# Redesigning a minibinder for a Macrococcus head-tail adaptor protein

The target is a head-tail adaptor protein from Macrococcus.

Target sequence: MKLPRIEVFNDGYFEYGTMKTLRSASKKAIGKEFQSEITPVAFKYLSARDSDYQMAETMNSQLDLKIKAYYFAINNITRSGHVIKLNDRYYDIINTDVDTDRRYIYLYLQEVTANDRANIEQV

Starting binder: HSVYSRYIMKSKATGTEVILDLYVSAVLEDGRKLQFVLEYNGYPGILVRVEKTEDGVEIKVSFFIEVPEEDKEEIRNWIEKAVLEYLKEQ

Co-folded model of the target and the binder:
């Protein structure tokens, strides 16, 4: 039996980064631009538990995805100011949880609404 | 999933032994994109991203831990060799 030190994440990769509000000459918001922090990270989908949905509701959020990835590659990720780009969709981070061994991080995601997606430009 | 390849070197900065363990962590897009995690003395801290293109193989190494600058060239050279060997075996 192989020693289980490394988990394989074959469901895709995600980027994380920030959204800048694009403004017209009159200072009116006209859209958002995603600025990737360039290190794509492989991930694995996880099934959400009932307690995960309850957590999202207490935060006035909708849990759309739960994913797992290596912590060392995204340990600077914060819920404020960052979004996840995954499969050409954008997600807000509802919450994060780091494994007790600090090898893996769990991301709880809510998809950005359709109106917000229409205004996003990929750099 | 197990260690694909191990390299043992002496650090030019410290003179101490460094054990590098390379693991396949993702195989994506039918093998066109791969990721490896490299453990540095048992700690995962280096991400290796590989993409097969029409012009060859692109390998990008990101260090998320402190590694002495004078040791990085040897580590990058070994990573390239190990990744190319892995791809030949596929």

All structures and binding outcomes here are computational predictions, and none has been measured.

## His1Ser/Val3Met

Is His1Ser/Val3Met predicted to bind more strongly, more weakly or about the same? More strongly, and it becomes the current lead.

The binder's His1 only grazes the target's Leu3 and Val8, while Ser1 has no stable contact. Neither Val3 nor Met3 has one either. Binder Tyr4 does begin to pack against target Leu3, so the tail may settle differently, but the contacts do little to explain the gain.

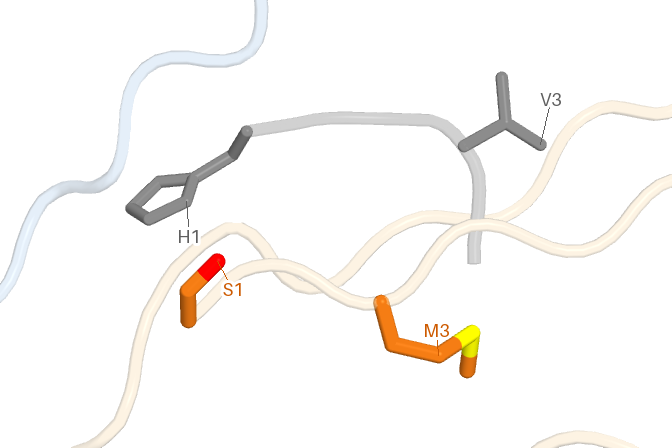
His1Ser/Val3Met with the old binder overlaid on the new pose, old side chains gray and new ones orange; target residues, blue in these close-ups, are too distant to appear. Dashes in these pictures mark polar contacts in a single prediction; the text follows the consensus of the predictions, so the two can differ.

## Glu39Leu/Phe64Leu

Would Glu39Leu/Phe64Leu compromise the binder's hold? Yes, the predicted hold is far weaker.

Binder Glu39 forms a salt bridge with target Arg103, which uncharged leucine cannot replace. Leu64 still lies against the target's Phe72 and Ala73, as Phe64 does. The binder's tail gains contacts, but its Lys33 and Gln35 lose hydrogen bonds to target Tyr13 and Pro40. The missing charge pair is a plausible cause, though the smaller side chain at 64 may contribute.

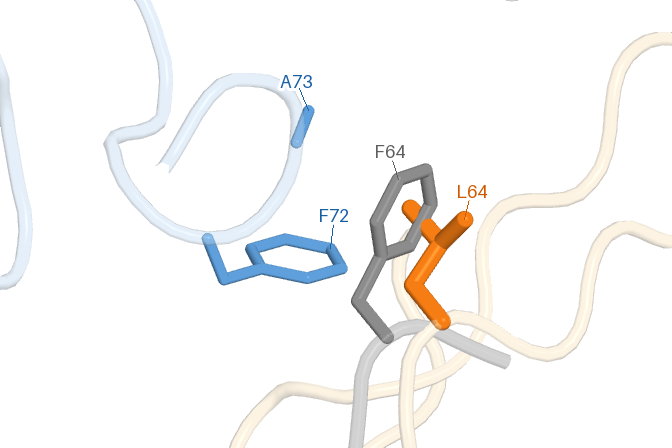
Phe64Leu beside target Phe72 and Ala73.

## Val37Ser/Glu39Met

Does Val37Ser/Glu39Met make the binder stickier? No, it is predicted to be much less sticky, and no reliable pose emerges.

In the current lead, Val37 on the binder's third strand rests against the target's Tyr70 and Phe72. Small, polar serine is probably a poor match for those rings, and methionine lacks the charge to pair with target Arg103. Either loss could matter.

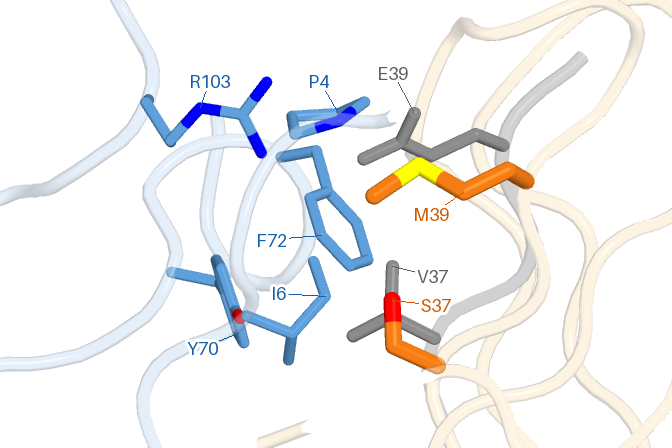
Val37Ser/Glu39Met with target Pro4, Ile6, Tyr70, Phe72 and Arg103.

## Val27His/Pro44Val

How does Val27His/Pro44Val alter the interaction? The modelled interaction is diminished.

His27, on the binder's second strand, retains the backbone hydrogen bond to target Asn10, and Val44 meets target Phe72 as proline does. The losses lie elsewhere: binder Tyr4 leaves target Leu3, and binder Gln35 leaves target Val41. A small shift in fit may be responsible, but it cannot be traced to either substitution.

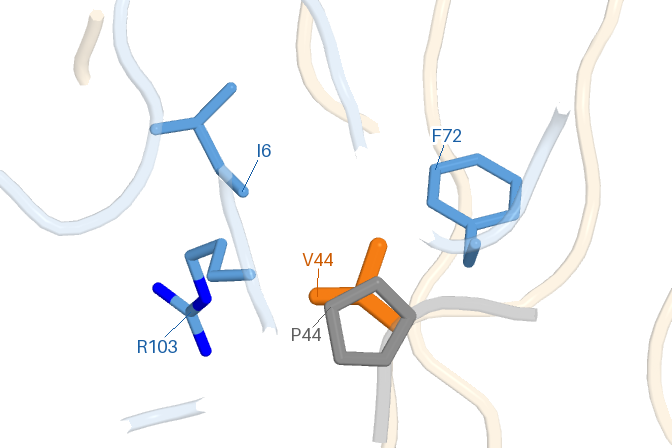
Pro44Val with target Ile6, Phe72 and Arg103.

## Arg6Glu/Glu29Trp

Would you keep Arg6Glu/Glu29Trp or drop it? Drop it; predicted binding suffers badly.

The binder's Arg6 and Glu29 only brush the target's Met1 and Tyr13, respectively, and their replacements find no lasting partner. Binder Lys33 loses its hydrogen bond to Tyr13, while the backbone of binder Leu34 gains one. The bulky tryptophan may disturb this loop, or the charge changes may matter, but such light contacts leave the size of the loss unexplained.

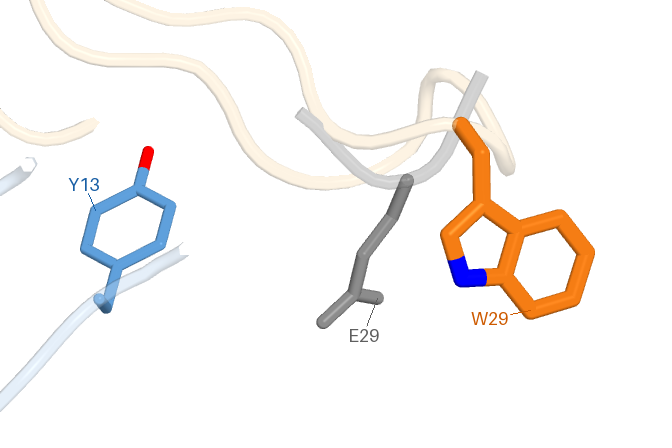
Glu29Trp near target Tyr13.

## Val37Tyr/Phe64Leu

Where does Val37Tyr/Phe64Leu fall: stronger, weaker or unchanged? It is computed to be a far weaker binder, with no trustworthy pose.

Both original side chains touch the target's Phe72, with Val37 also meeting Tyr70 and Phe64 meeting Ala73. Tyrosine may be too large for valine's place, while leucine removes an aromatic ring from the same patch. Without a pose, crowding remains a guess.

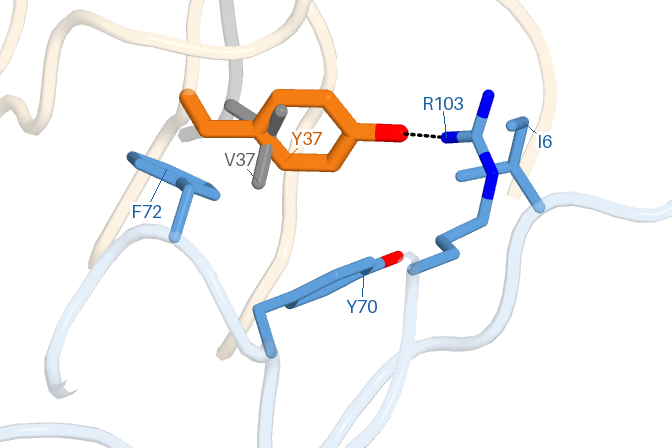
Val37Tyr with target Ile6, Tyr70, Phe72 and Arg103.

## Tyr23Phe/Lys33Trp

Is Tyr23Phe/Lys33Trp likely to loosen the binder's grip? No, the grip is predicted to tighten, and this variant becomes the current lead.

Binder Lys33 offers a hydrogen bond to target Tyr13, whereas Trp33 lays its broad ring system against Tyr13, Pro40 and Ala42. Phe23 gives up tyrosine's packing with target Ile6 and its hydrogen bond to Arg103. Elsewhere, binder Leu47 reaches target Ala73 and binder Lys60 hydrogen-bonds to Thr39, though Gln35 loses its links to Pro40 and Val41. The surface buried by tryptophan is the likeliest benefit, but the two substitutions are not tested separately.

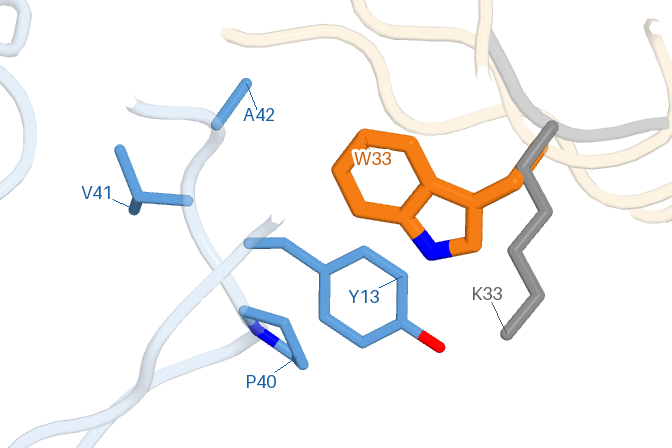
Lys33Trp with target Tyr13, Pro40, Val41 and Ala42.

## Met3Leu/Arg49Leu

Is the binder any stickier with Met3Leu/Arg49Leu? No, it is predicted to be about equally sticky, so the current lead stays.

Binder position 3 has no lasting contact with either side chain. On the fourth strand, Leu49 sits against target Thr39 just as Arg49 does, which suggests that this contact does not need arginine's charge.

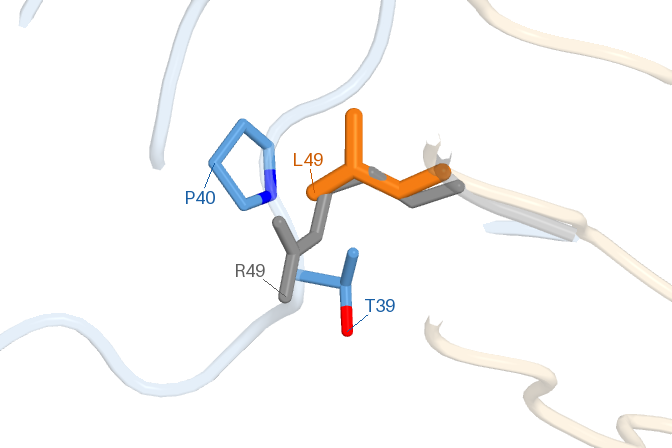
Arg49Leu beside target Thr39 and Pro40.

## Ser25Phe/Glu29Asp

What does Ser25Phe/Glu29Asp do to the interaction? It weakens it in the prediction.

Binder Phe25 preserves serine's backbone pairing with target Phe9 and adds packing against Phe9 and Tyr70. Asp29, shorter than glutamate, loses the hydrogen bond that Glu29 makes to target Tyr13 in the current lead. The binder gains contacts at target Pro4 and Pro40, but its Trp33, Leu47 and Lys60 lose those to Ala42, Ala73 and Thr39. The new packing may come at the expense of fit elsewhere.

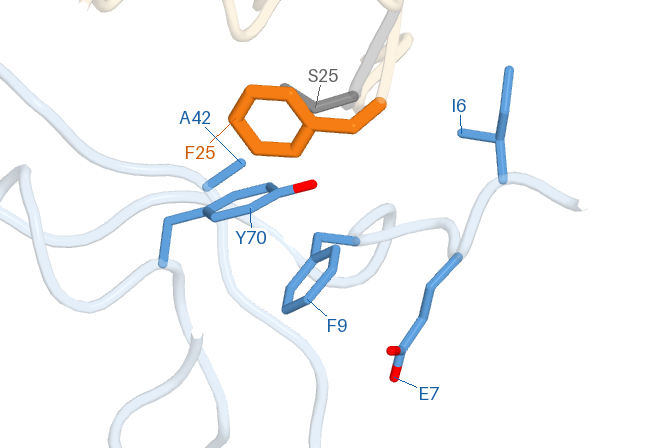
Ser25Phe with target Ile6, Glu7, Phe9, Ala42 and Tyr70.

## Ser25Glu/Ile46Val

Is Ser25Glu/Ile46Val worth keeping? No; computed binding falls sharply.

Binder Glu25 keeps the backbone bond to target Phe9 and leans against Tyr70. Position 46 only skims target Phe72 before and after, while binder Leu47 loses Ala73. The contacts change little for so large a drop. Placing a charge among aromatic rings could be costly, and trimming Ile46 might affect the binder's own packing.

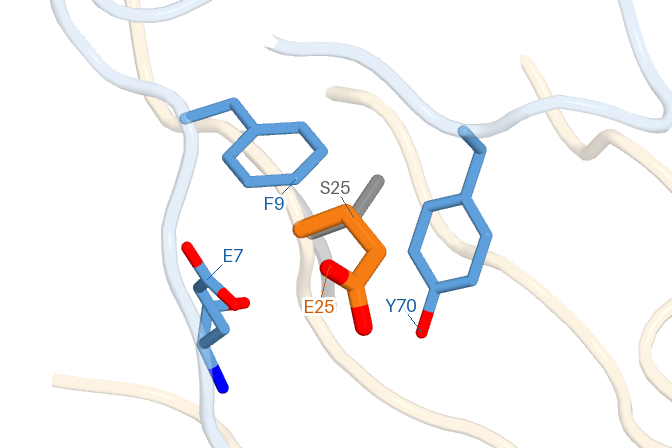
Ser25Glu with target Glu7, Phe9 and Tyr70.

## Ala26Val/Glu39Met

Does Ala26Val/Glu39Met give a stronger, weaker or similar binder? A much weaker one is predicted, with no dependable pose.

Binder Ala26 lightly touches the target's Phe9, Asn10 and Ala42, and valine could crowd the neighboring backbone bonds. Met39 again removes the charge that pairs with target Arg103. Three variants without Glu39 have now fared very poorly, which points to the salt bridge, although each carries a second substitution.

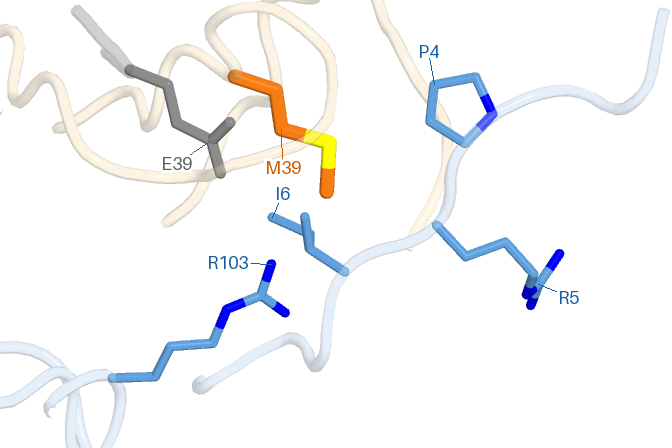
Glu39Met with target Pro4, Arg5, Ile6 and Arg103.

## Pro44Gln/Phe64Val

Would Pro44Gln/Phe64Val weaken the hold? Probably not; the predicted hold is about the same, and the current lead is unchanged.

Binder Gln44 takes over proline's packing against the target's Tyr70, Phe72 and Arg103. Val64 keeps Phe72 but no longer reaches Ala73, and binder Ser25 picks up Tyr70. An aromatic ring at 64 thus seems dispensable, at least in this pairing.

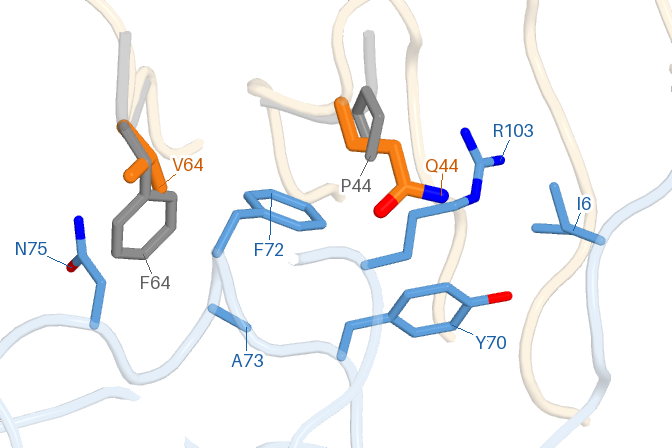
Pro44Gln/Phe64Val with target Ile6, Tyr70, Phe72, Ala73, Asn75 and Arg103.

## Glu29Gln/Gln35Ala

Does Glu29Gln/Gln35Ala add stickiness? No, the modelled binder is less sticky.

Binder Gln35 packs against target Ala42 and hydrogen-bonds to its backbone, and alanine does neither. Neutral Gln29 only grazes target Tyr13, without glutamate's hydrogen bond. Binder Arg49 gains target Pro40, but Trp33, Leu47 and Lys60 each lose a contact. The polar bonds at 29 and 35 may help seat the surrounding side chains.

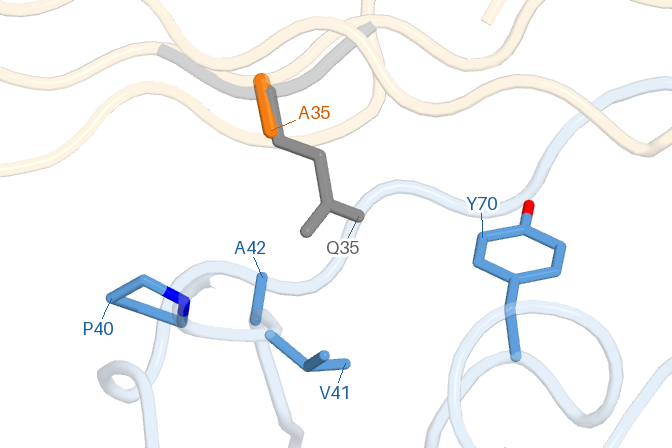
Gln35Ala with target Pro40, Val41, Ala42 and Tyr70.

## Ser25Val/Pro44Leu

How does the interaction respond to Ser25Val/Pro44Leu? It is essentially unaltered in the prediction, and the variant is not carried forward.

Binder Val25 maintains the backbone pairing with target Phe9 and touches Tyr70. Leu44 has the same partners as proline, and binder Ser1 gains packing against target Ile6. A compact, uncharged residue may suit position 25 better than phenylalanine or glutamate, though the accompanying substitutions differ.

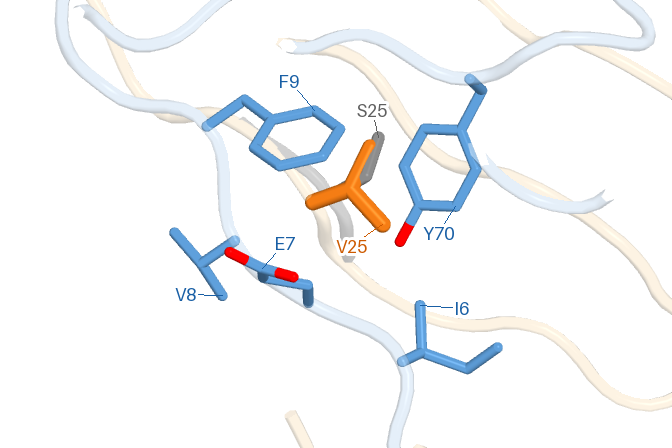
Ser25Val with target Ile6, Glu7, Val8, Phe9 and Tyr70.

## Val27Ser/Pro44Phe

Should Val27Ser/Pro44Phe be kept or dropped? Either would do, since predicted binding hardly shifts. The current lead stays.

Binder position 27 bonds to target Asn10 through its backbone, which serine does as well as valine. Phe44 adds target Ile6 to the Tyr70, Phe72 and Arg103 that proline already meets, with no net gain. Position 44 appears to have room for quite different shapes.

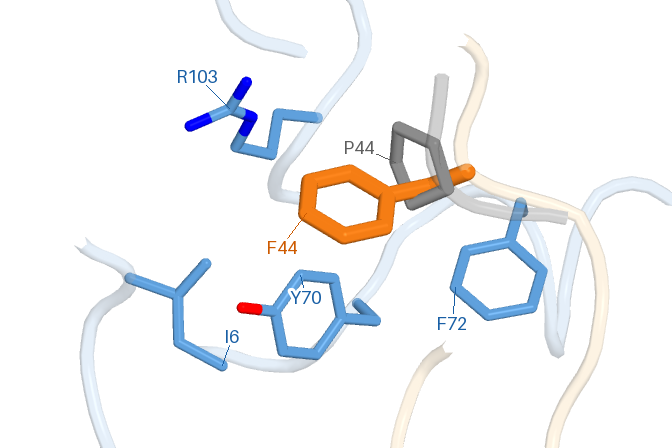
Pro44Phe with target Ile6, Tyr70, Phe72 and Arg103.

## Glu29Arg/Gln35Phe

Stronger, weaker or no change: which describes Glu29Arg/Gln35Phe? Far weaker, by prediction.

Binder Arg29 reverses the charge, gives up the hydrogen bond to target Tyr13 and merely brushes Asn10. Phe35 still covers target Ala42 but cannot hydrogen-bond to its backbone. Binder Phe23 and Glu39 gain contacts with target Arg5, while Trp33, Pro44 and Leu47 lose Ala42, Arg103 and Ala73. Hydrophobic bulk seems a poor replacement for the polar bond, though the charge reversal may share the blame.

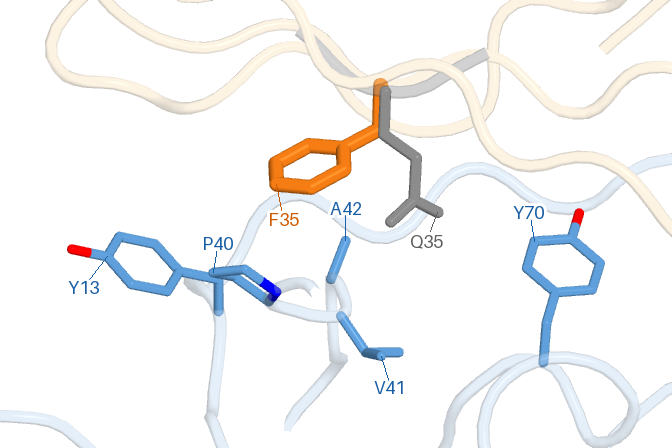
Gln35Phe with target Tyr13, Pro40, Val41, Ala42 and Tyr70.

## Val37Ala/Phe64Leu

Might Val37Ala/Phe64Leu undermine the hold? Yes, the computed hold weakens greatly.

Binder Ala37 reaches target Tyr70 but falls short of Phe72. Leu64 retains Phe72 and Ala73, and binder Ser25 gains Tyr70. A gap beside Phe72 is the natural explanation, since valine at 64 was tolerated. Still, every variant containing Phe64Leu has fared very poorly, so leucine cannot be cleared.

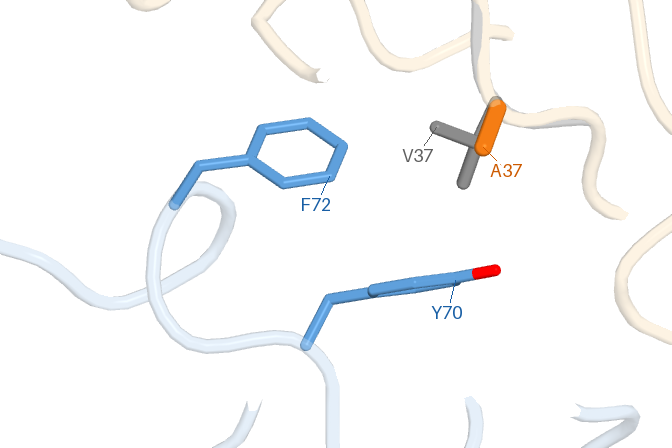
Val37Ala beside target Tyr70 and Phe72.

## Ser2Val/Leu47Trp

Will Ser2Val/Leu47Trp stick to the target any better? No, it is expected to be far less sticky.

Binder Val2 loses only serine's faint touch on target Ile6. On the fourth strand, Trp47 keeps leucine's contact with target Ala73 and reaches Val41 and Tyr70, but loses Phe72. Binder Val37 and Pro44 lose Phe72 too, suggesting that the large ring system pries this hydrophobic cluster apart.

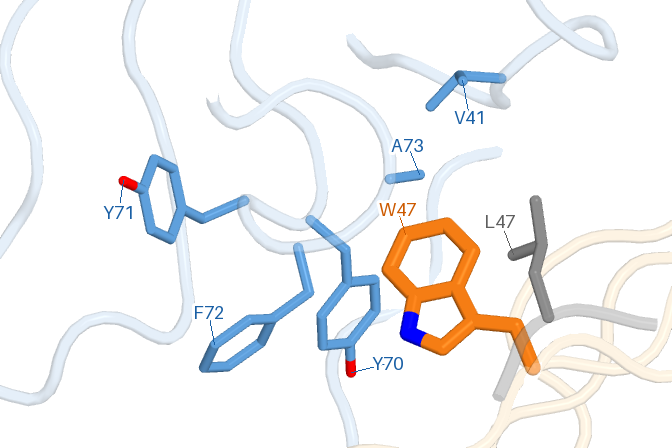
Leu47Trp with target Val41, Tyr70, Tyr71, Phe72 and Ala73.

## What this target wants from a binder

The best design overall carries His1Ser/Val3Met/Tyr23Phe/Lys33Trp. It is predicted to bind far better than the starting binder, with a confidently modelled interface.

Final binder: SSMYSRYIMKSKATGTEVILDLFVSAVLEDGRWLQFVLEYNGYPGILVRVEKTEDGVEIKVSFFIEVPEEDKEEIRNWIEKAVLEYLKEQ

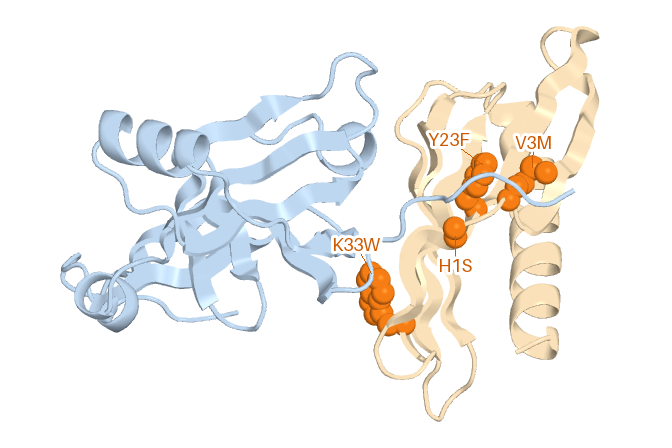
The final complex, with the target pale blue, the binder pale orange and the side chains that differ from the start as orange spheres.

Because the substitutions come in pairs, preferences at single positions are inferences. The predictions favor a close hydrophobic fit around the target's Tyr70, Phe72 and Ala73, with valine at binder position 37 and leucine at 47. Binder positions 44 and 64 complete this patch and appear more forgiving, although variants with Val44 or Leu64 fare poorly.

They also favor a broad aromatic residue at binder position 33, covering target Tyr13, Pro40 and Ala42, with binder Leu28 against Asn10, Gly12 and Tyr13. Three polar side chains on the binder look worth preserving: Glu39 for target Arg103, Glu29 for Tyr13 and Gln35 for the backbone of Ala42.

Backbone hydrogen bonds join binder Ser1 to target Ile6 and Glu7, Ser25 to Phe9, and Val27 to Asn10. Small, uncharged side chains seem to suit positions 25 and 27. Binder Lys60 and Arg49 meet target Thr39, where leucine also serves at 49.

The predictions argue against shrinking or enlarging Val37, adding bulk at 47, placing a large or charged residue at 25, and giving up the polar bonds at 29, 35 and 39. Extra contacts at one spot offer no predicted benefit when they disturb the packing around target Phe72 or binder Trp33.